The site considered here on nitrogen regulatory protein P-II poses a mixed chemical problem. Two helices and a short loop expose nonpolar side chains among glutamines, an asparagine and acidic residues, so a binder must cover the greasy patches without leaving buried polar groups short of partners. An antibody Fv was mutated against this site step by step, each variant being made from, and compared with, the current lead. All structures and outcomes were computed rather than measured, with each predicted complex assessed at its interface.

Target sequence: MKKVEAIIHSYKIEEVKLALVNVGIIGMTISELKGFGSQKGVTTRYRGSEYKVEFLPKIKVEIVVDDEQADYIVQQISLAARTGEIGDGKIFVRPINNVIRIRTNEQGIAAM

Starting Fv: VH: EVTLKESGPALVKPTQTLTLTCTFSGFSRSKSFAGRGWIRQPPGKALEWLANIVFSDKNDYNPSLKNRLTISKDTSKNQVVLTMTNMDPVDTATYYCARHWFIAYDVWGQGTMVTVSS VL: DIQMTQSPSSLSASVGDRVTITCLASEDLSHFVAWYQQKPGKAPKLLIYAGDSLESGVPSRFSGSGSGTDYTLTISSLQPEDFATYYCQQLLSTPVTFGGGTKVEIK

Here is the predicted structure of the unmutated complex.
Amino acid sequence: MKKVEAIIHSYKIEEVKLALVNVGIIGMTISELKGFGSQKGVTTRYRGSEYKVEFLPKIKVEIVVDDEQADYIVQQISLAARTGEIGDGKIFVRPINNVIRIRTNEQGIAAM
Amino acid sequence: EVTLKESGPALVKPTQTLTLTCTFSGFSRSKSFAGRGWIRQPPGKALEWLANIVFSDKNDYNPSLKNRLTISKDTSKNQVVLTMTNMDPVDTATYYCARHWFIAYDVWGQGTMVTVSS
Amino acid sequence: DIQMTQSPSSLSASVGDRVTITCLASEDLSHFVAWYQQKPGKAPKLLIYAGDSLESGVPSRFSGSGSGTDYTLTISSLQPEDFATYYCQQLLSTPVTFGGGTKVEIK
Repeated sequence: MKKVEAIIHSYKIEEVKLALVNVGIIGMTISELKGFGSQKGVTTRYRGSEYKVEFLPKIKVEIVVDDEQADYIVQQISLAARTGEIGDGKIFVRPINNVIRIRTNEQGIAAM
Repeated sequence: EVTLKESGPALVKPTQTLTLTCTFSGFSRSKSFAGRGWIRQPPGKALEWLANIVFSDKNDYNPSLKNRLTISKDTSKNQVVLTMTNMDPVDTATYYCARHWFIAYDVWGQGTMVTVSS
Repeated sequence: DIQMTQSPSSLSASVGDRVTITCLASEDLSHFVAWYQQKPGKAPKLLIYAGDSLESGVPSRFSGSGSGTDYTLTISSLQPEDFATYYCQQLLSTPVTFGGGTKVEIK
């Protein structure tokens, strides 16, 4: 099993959600973040000097999928979230040792 | 290179059940989990979507066809099957299968003409 | 259901002309729009996906534009092989729906 974590523009969340639903993903978790990277920040003036406001709103989307599906899901998120500009974000993929359904104690793929 | 080919009867009588098979060959590593859909086109008319199936077995159907449709897959044969019940002369059309990839149909079969008449 | 109203239904043009085809949706599509070319007796061919993204192998004279409910396919300089019927398609929600088609004919 793999956990796919995508940090994307906040305004791309609907497109990413719809792309994932279209391929049958019904469970995902989102978190609201502020992020900084290589993108040019918002510029503001203070005492005649320009200062960069460096943190911008981002959304993190988290999904757990089978190992075989991970590359496909990454492609769907990437296509839906891409603008072509600096600041489009990143997708992280990592292995998950186990998943446990809290209600039933089902484990592994059965708990997803 | 991925190719899709439709197979099934060219002639069906009214009220009979149509079964169409889409056989896909070739392999795209980057699109190996792409979905499959069925689209039809009556002679001289626009395209009409029928059904989709995706890797998670989420089946979507055109609701205007009132549960006449069933889509299924046989991964051991690289096939997707469409069944359409209670055929009528208005269902005469060319039937296409197509690969569903990111909000579009990027590869299409050549189509199979199905005529429904007495 | 999302309705797709495509216009014009047919047009006549000469080689070298700029051709514009419009698709109006009954709801905001958020760029979930594709465009297809279909020649007589052939299957449709994907040209544009996601409103403005050119499919691999499609000539750069084809472009997609628009937002919200209004989407446009443009052929910047019509070629002899471009005389065909063109369809828009939405995949924001099921049922998937197509426009009525635009037949592009030789003037």

The prefixes H: and L: mark the antibody's heavy and light chains, and unprefixed residues belong to the target. Numbering runs sequentially along each chain.

## Step 1: H:Phe102

Mutating H:phenylalanine 102 to leucine decreased predicted affinity. This CDR-H3 ring had bridged the helices, touching Ala19 on one and Leu79 and Ala80 on the other. Leucine may have been too short, although the variant could not be placed reliably.

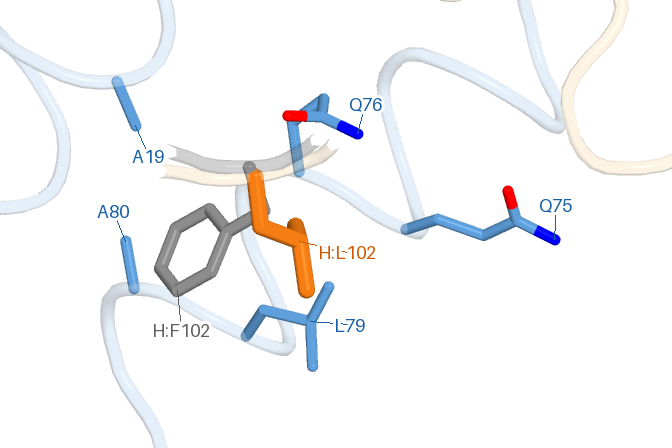
H:phenylalanine 102 (gray) to leucine (orange), overlaid on the earlier pose, with target residues including Ala19, Leu79 and Ala80 in blue. Each close-up shows one of several predicted models, with close polar atoms joined by dashes; the text goes by what most predictions agree on, which may be fewer bonds.

## Step 2: H:Phe33 and H:Lys58

Changing H:phenylalanine 33 to tryptophan and H:lysine 58 to leucine was predicted to diminish binding. The phenylalanine had rested against Glu68, Gln69 and Tyr72, and the lysine against Gly24. With no trustworthy structure for the pair, the cause remained open.

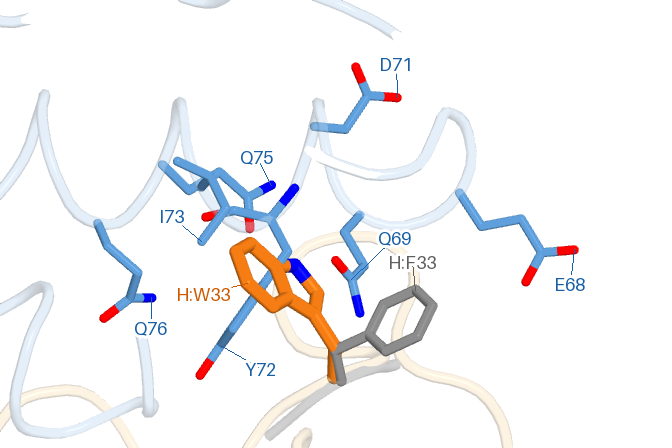
H:phenylalanine 33 to tryptophan, overlaid on the earlier pose near Glu68, Gln69 and Tyr72.

## Step 3: H:Lys58 and L:Leu92

With H:lysine 58 to asparagine and L:leucine 92 to isoleucine, the modelled interface deteriorated. The original residues had met Gly24 and Leu18, respectively. Shortening one side chain or moving the other's branch point could have loosened those contacts, but the new arrangement was uncertain.

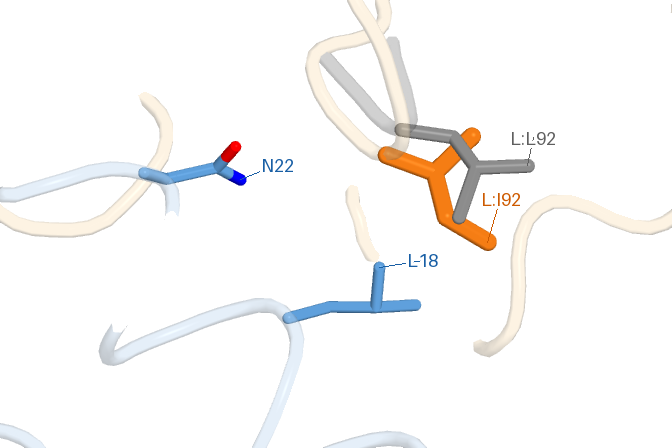
L:leucine 92 to isoleucine, beside Leu18 and Asn22.

## Step 4: H:Phe55 and H:Phe102

A variant combining H:phenylalanine 55 to leucine with H:phenylalanine 102 to leucine was expected to be a weaker binder. In CDR-H2, H:Phe55 had nestled among Val23, Ile25, Gln69, Tyr72 and Ile73. No dependable pose emerged, and since H:Leu102 had already been unfavorable alone, little could be learned about H:Leu55.

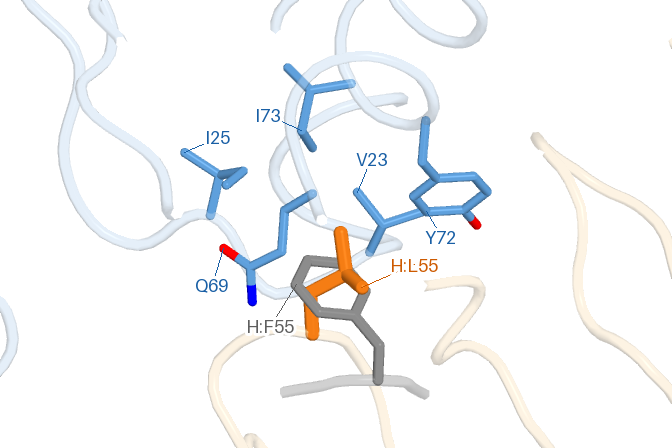
H:phenylalanine 55 to leucine, among Val23, Ile25, Gln69, Tyr72 and Ile73.

## Step 5: H:Ser30 and H:Ile103

Mutating H:serine 30 to glycine and H:isoleucine 103 to tyrosine lowered predicted affinity. The serine had only grazed Gln75, and the isoleucine Asn22. Glycine may have loosened CDR-H1, or tyrosine's hydroxyl may have lacked a partner, but the model was too uncertain to tell.

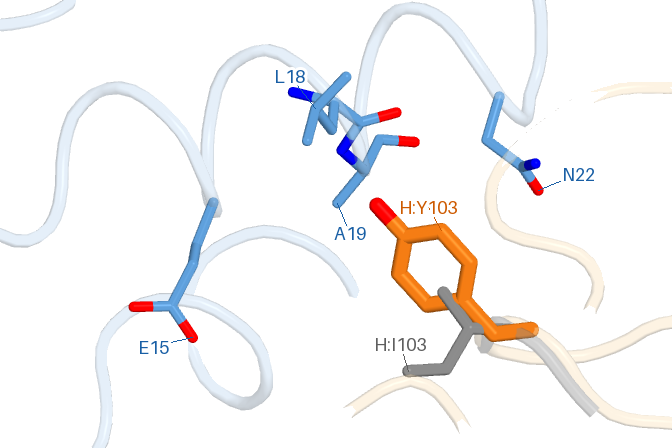
H:isoleucine 103 to tyrosine, near Glu15, Leu18, Ala19 and Asn22.

## Step 6: H:Trp101 and H:Phe102

Together, H:tryptophan 101 to tyrosine and H:phenylalanine 102 to leucine were predicted to diminish binding. The tryptophan had lain against Tyr72 and Gln75, next to the helix-bridging phenylalanine. Shrinking both plausibly reduced the surface CDR-H3 covered, though the new contacts could not be established.

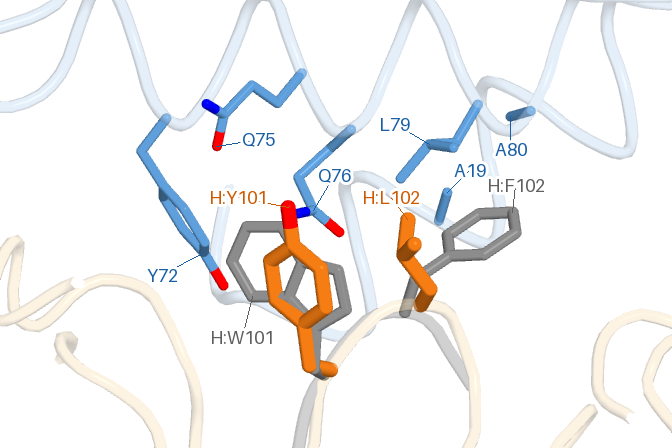
H:tryptophan 101 to tyrosine and H:phenylalanine 102 to leucine, overlaid on the earlier pose near Ala19, Tyr72, Gln75 and Leu79.

## Step 7: H:Trp101

On its own, H:tryptophan 101 to tyrosine decreased predicted affinity. The indole's contacts with Tyr72 and Gln75 may have mattered in this background, but there was no reliable view of what tyrosine did instead.

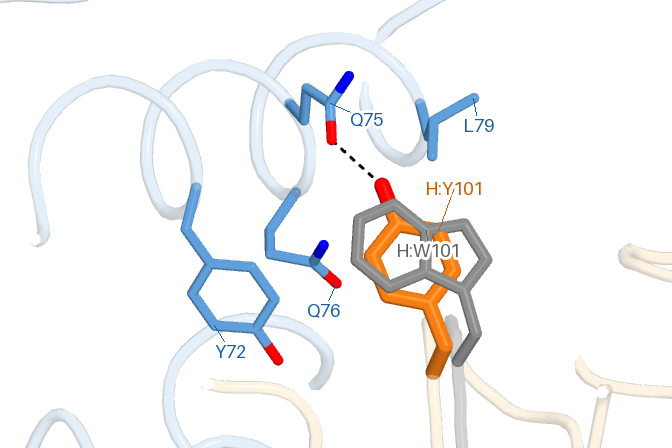
H:tryptophan 101 to tyrosine, alongside Tyr72, Gln75, Gln76 and Leu79.

## Step 8: H:Phe33

After the mutation of H:phenylalanine 33 to arginine, the modelled interface deteriorated. Arginine could in principle pair with nearby Glu68, but no credible pose supported that. A flexible, charged chain may have been a poor neighbor for Tyr72. The starting design remained the current lead.

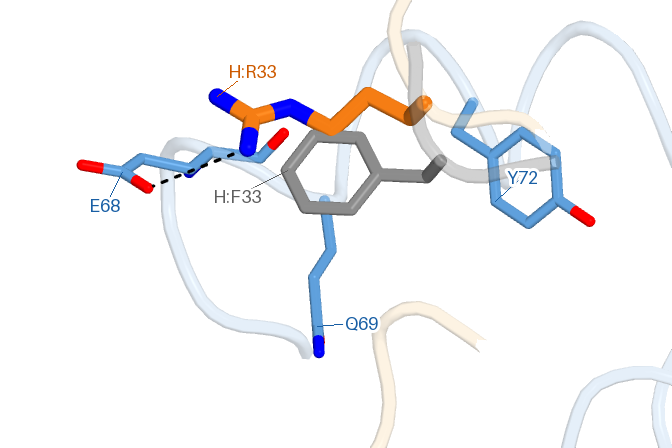
H:phenylalanine 33 to arginine, near Glu68, Gln69 and Tyr72.

## Step 9: H:Ile103

Changing H:isoleucine 103 to phenylalanine was predicted to boost binding. Where isoleucine had merely brushed Asn22, the ring settled against Leu18, Ala19 and Asn22. A longer, wholly nonpolar side chain apparently suited this helix face. The tyrosine of step 5 had similar reach, but came with a hydroxyl and a second mutation. This variant became the current lead.

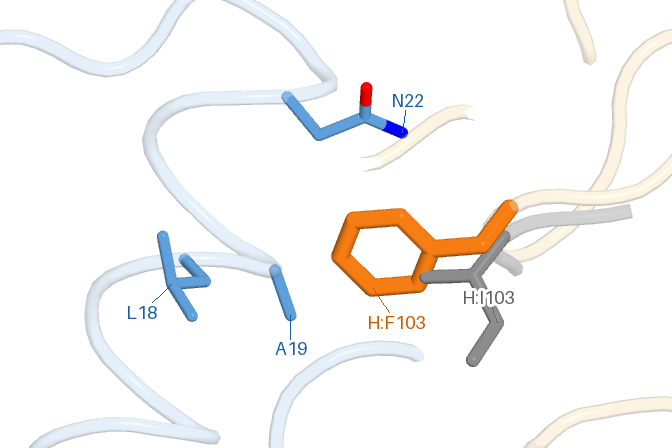
H:isoleucine 103 to phenylalanine, beside Leu18, Ala19 and Asn22.

## Step 10: H:Gly35 and H:Val54

With H:glycine 35 to valine and H:valine 54 to leucine, predicted affinity increased greatly. Glycine had made no consistent contact, whereas H:Val35 reached Val23. H:Val54 had only skimmed Asn22 and Val23 in the current lead, whereas H:Leu54 pressed against Val23 and Gly24.

Nearby, H:Phe55 gained a backbone-to-backbone hydrogen bond with Val23, and H:His100 gained backbone and side-chain hydrogen bonds to Tyr72. H:Phe33 lost contact with Glu68, and L:Phe32 with Leu18. The added aliphatic bulk probably enclosed Val23 and seated the loops for hydrogen bonding, although neither mutation could be credited alone. Both were carried forward.

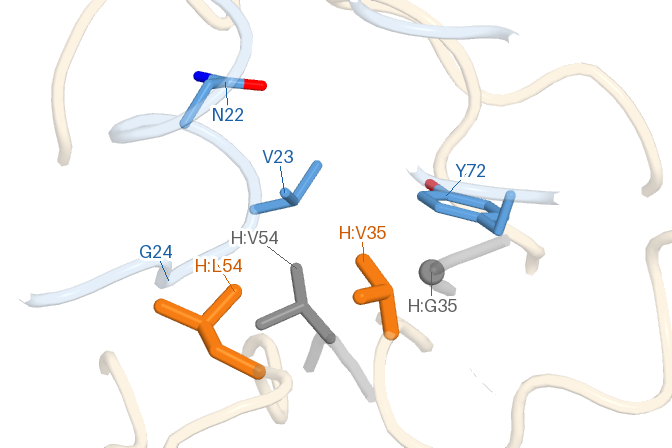
H:glycine 35 to valine and H:valine 54 to leucine, with Asn22, Val23, Gly24 and Tyr72.

## Step 11: H:Leu54 and H:Phe55

Mutating H:leucine 54 to isoleucine and H:phenylalanine 55 to tyrosine gave what was expected to be a weaker binder. Isoleucine kept only Gly24, and tyrosine only Ile25 and Gln69. Both thus let go of Val23, and the backbone hydrogen bond to it disappeared. Branching nearer the backbone, or a hydroxyl in a largely nonpolar recess, may have displaced CDR-H2.

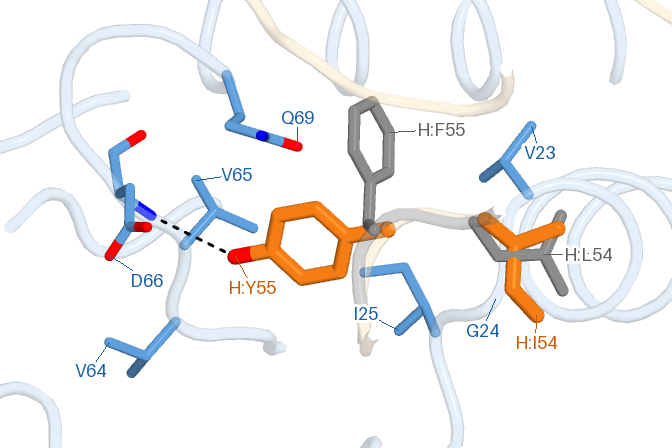
H:leucine 54 to isoleucine and H:phenylalanine 55 to tyrosine, near Val23, Gly24, Ile25 and Gln69.

## Step 12: H:Trp101 and L:Phe32

Changing H:tryptophan 101 to glycine and L:phenylalanine 32 to valine left predicted affinity about the same. The tryptophan's packing against Tyr72, Gln75 and Leu79 vanished, and the valine gave up Glu15 for a glancing contact with Leu18. A backbone hydrogen bond to Gln76 moved from H:Phe102 to H:Gly101, and the backbones of H:Phe33 and Glu68 formed another. This rearrangement may have offset the missing rings. Neither mutation was kept.

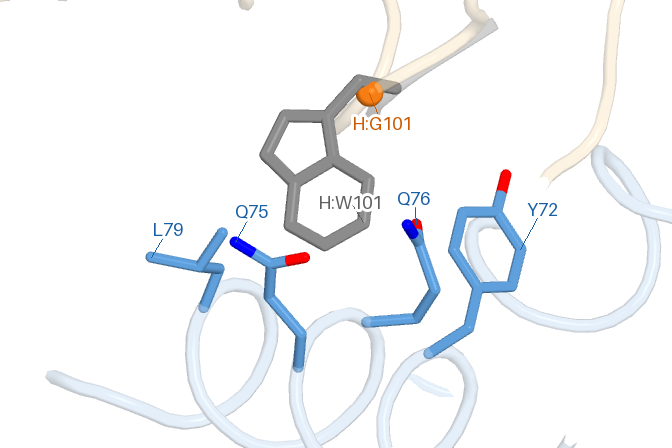
H:tryptophan 101 to glycine, alongside Tyr72, Gln75, Gln76 and Leu79.

## Step 13: H:Phe102

Made in the current lead, H:phenylalanine 102 to leucine was predicted to diminish binding sharply. Leucine retained Leu79 and the backbone hydrogen bond to Gln76, and picked up Gln75, but lost Ala19 and Ala80. Small alanines leave room between helices, and the ring probably filled a space that leucine could not.

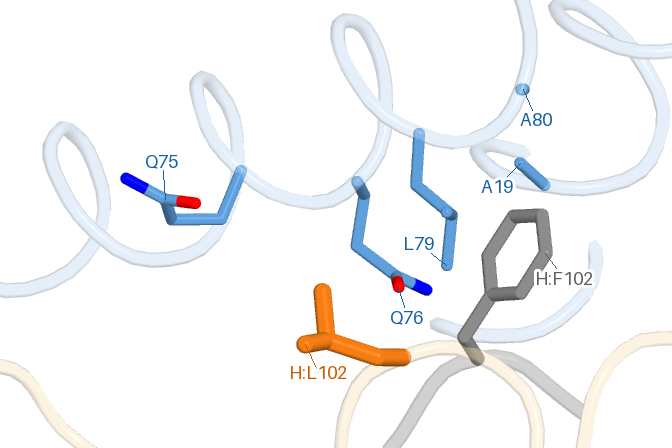
H:phenylalanine 102 to leucine, with Ala19, Gln75, Gln76, Leu79 and Ala80.

## Step 14: H:Phe55 and H:Phe102

With H:phenylalanine 55 to serine and H:phenylalanine 102 to isoleucine, the modelled interface deteriorated severely. One ring had covered the patch around Val23 and Ile73, and the other had spanned the helices. Removing both likely sacrificed much nonpolar burial, though the variant's position was unresolved.

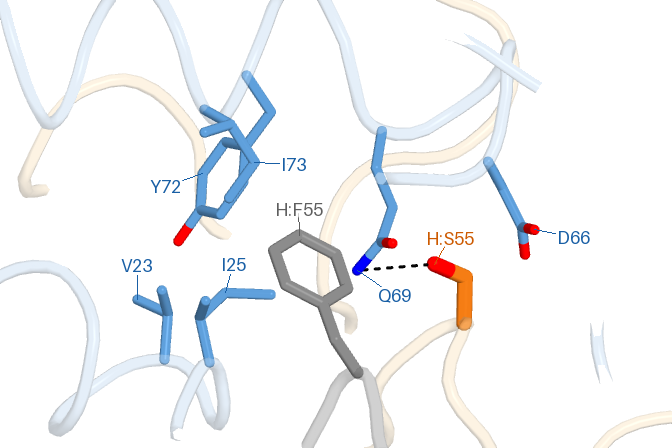
H:phenylalanine 55 to serine, near Val23, Ile25, Gln69, Tyr72 and Ile73.

## Step 15: H:Phe55 and H:Trp101

Pairing H:phenylalanine 55 to isoleucine with H:tryptophan 101 to tyrosine increased predicted affinity. Isoleucine preserved the backbone bond with Val23 and the contacts with Val23, Ile25, Gln69 and Ile73, exchanging Tyr72 for Gly24. Tyrosine also left Tyr72, but held Gln75 and Leu79 and took over the backbone bond to Gln76 from H:Phe102. H:His100 lost its hydrogen bond to Asn22 and its backbone bond to Tyr72.

These trades did not clearly explain the gain. H:Tyr101 had been unfavorable in step 7, so either its surroundings now suited it or H:Ile55 outweighed its cost. Both mutations entered the current lead.

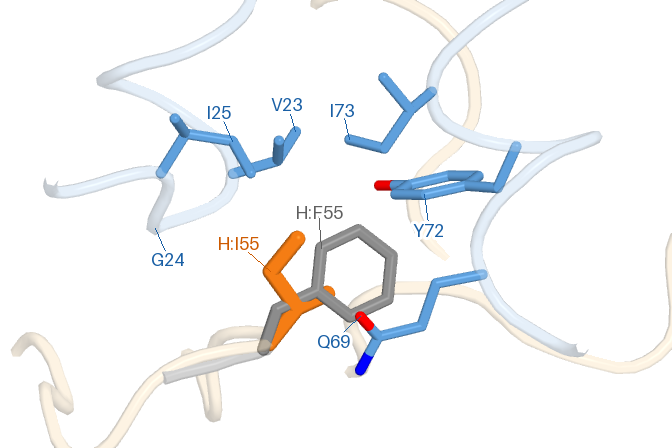
H:phenylalanine 55 to isoleucine, among Val23, Gly24, Ile25, Gln69, Tyr72 and Ile73.

## Step 16: H:Phe33

Mutating H:phenylalanine 33 to alanine made little difference to predicted binding. Alanine touched Glu68 and Gln69 but not Tyr72, while backbone hydrogen bonds appeared from H:Ile55 to Gln69 and from L:Leu92 to Asn22, perhaps compensating. The phenylalanine was retained.

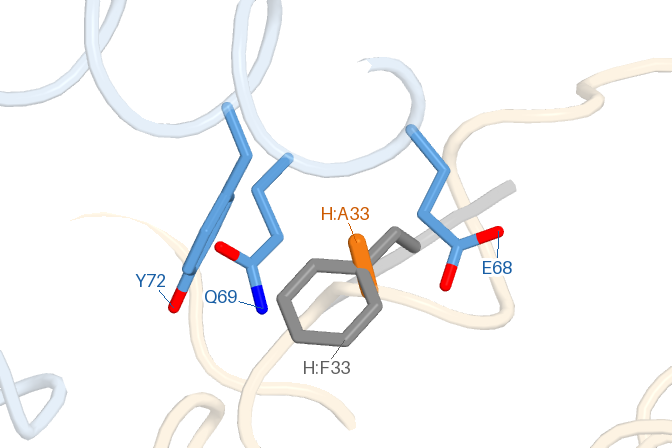
H:phenylalanine 33 to alanine, beside Glu68, Gln69 and Tyr72.

## Step 17: L:Leu91

After the change of L:leucine 91 to isoleucine, predicted affinity held steady. This CDR-L3 residue's backbone hydrogen bond to Asn22 gave way to a faint contact, while H:His100 gained a hydrogen bond to Asn22. The exchange of partners was apparently even, and the mutation was not kept.

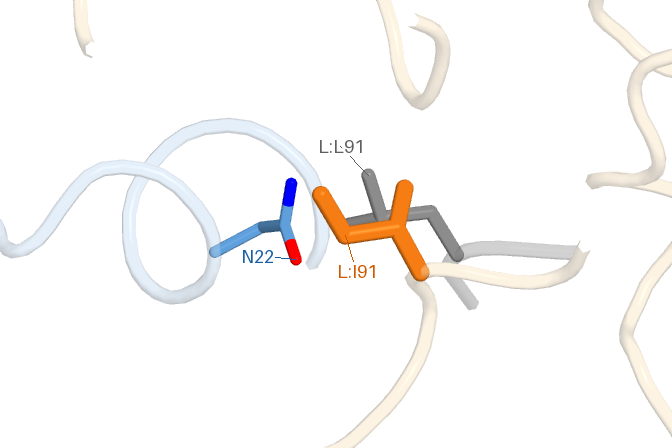
L:leucine 91 to isoleucine, next to Asn22.

## Step 18: H:His100 and L:Leu91

Combining H:histidine 100 to leucine with L:leucine 91 to isoleucine was predicted to diminish binding. Histidine's side-chain hydrogen bond to Tyr72 was replaced by a backbone one. L:Ile91 lay against Asn22 with its backbone bond intact, and H:Tyr101 gained a hydrogen bond to Gln75. Because L:Ile91 alone had been neutral, losing the polar histidine was the likelier cause.

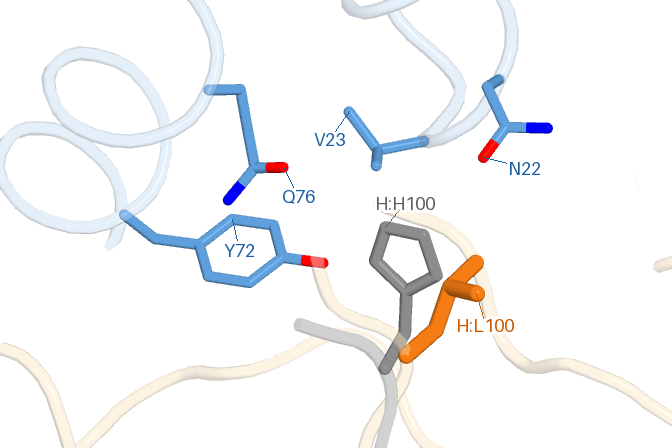
H:histidine 100 to leucine, with Asn22, Val23, Tyr72 and Gln76.

## What the predictions favor

The lead from step 15 was the best overall and was expected to be a far stronger binder than the start. It carried H:glycine 35 to valine, H:valine 54 to leucine, H:phenylalanine 55 to isoleucine, H:tryptophan 101 to tyrosine and H:isoleucine 103 to phenylalanine. Its interface was predicted with moderate confidence.

Final Fv: VH: EVTLKESGPALVKPTQTLTLTCTFSGFSRSKSFAVRGWIRQPPGKALEWLANILISDKNDYNPSLKNRLTISKDTSKNQVVLTMTNMDPVDTATYYCARHYFFAYDVWGQGTMVTVSS VL: DIQMTQSPSSLSASVGDRVTITCLASEDLSHFVAWYQQKPGKAPKLLIYAGDSLESGVPSRFSGSGSGTDYTLTISSLQPEDFATYYCQQLLSTPVTFGGGTKVEIK

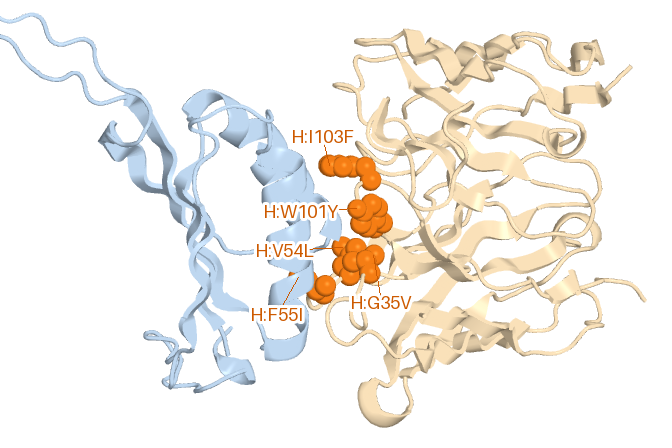
The final complex, with the target in pale blue, the binder in pale orange and the mutated side chains as orange spheres.

The predictions favor nonpolar cover over two neighboring patches. Phenylalanine at H:102 sits against Leu79 and Ala80, and another at H:103 against Leu18 and Ala19. Aliphatic side chains at H:35, H:54 and H:55 surround Val23, with the backbone of H:55 bonded to it, although the evidence for these came from paired mutations. The target's polar groups find partners in H:His100 for Tyr72, and in backbone bonds from L:91 to Asn22 and H:101 to Gln76.

The rings at H:33, H:101 and L:32 appear more negotiable, depending on their surroundings. The predictions disfavor leucine at H:102 and arginine at H:33 and, less certainly because other mutations accompanied them, hydroxyl-bearing side chains at H:55 or H:103 and the loss of histidine at H:100.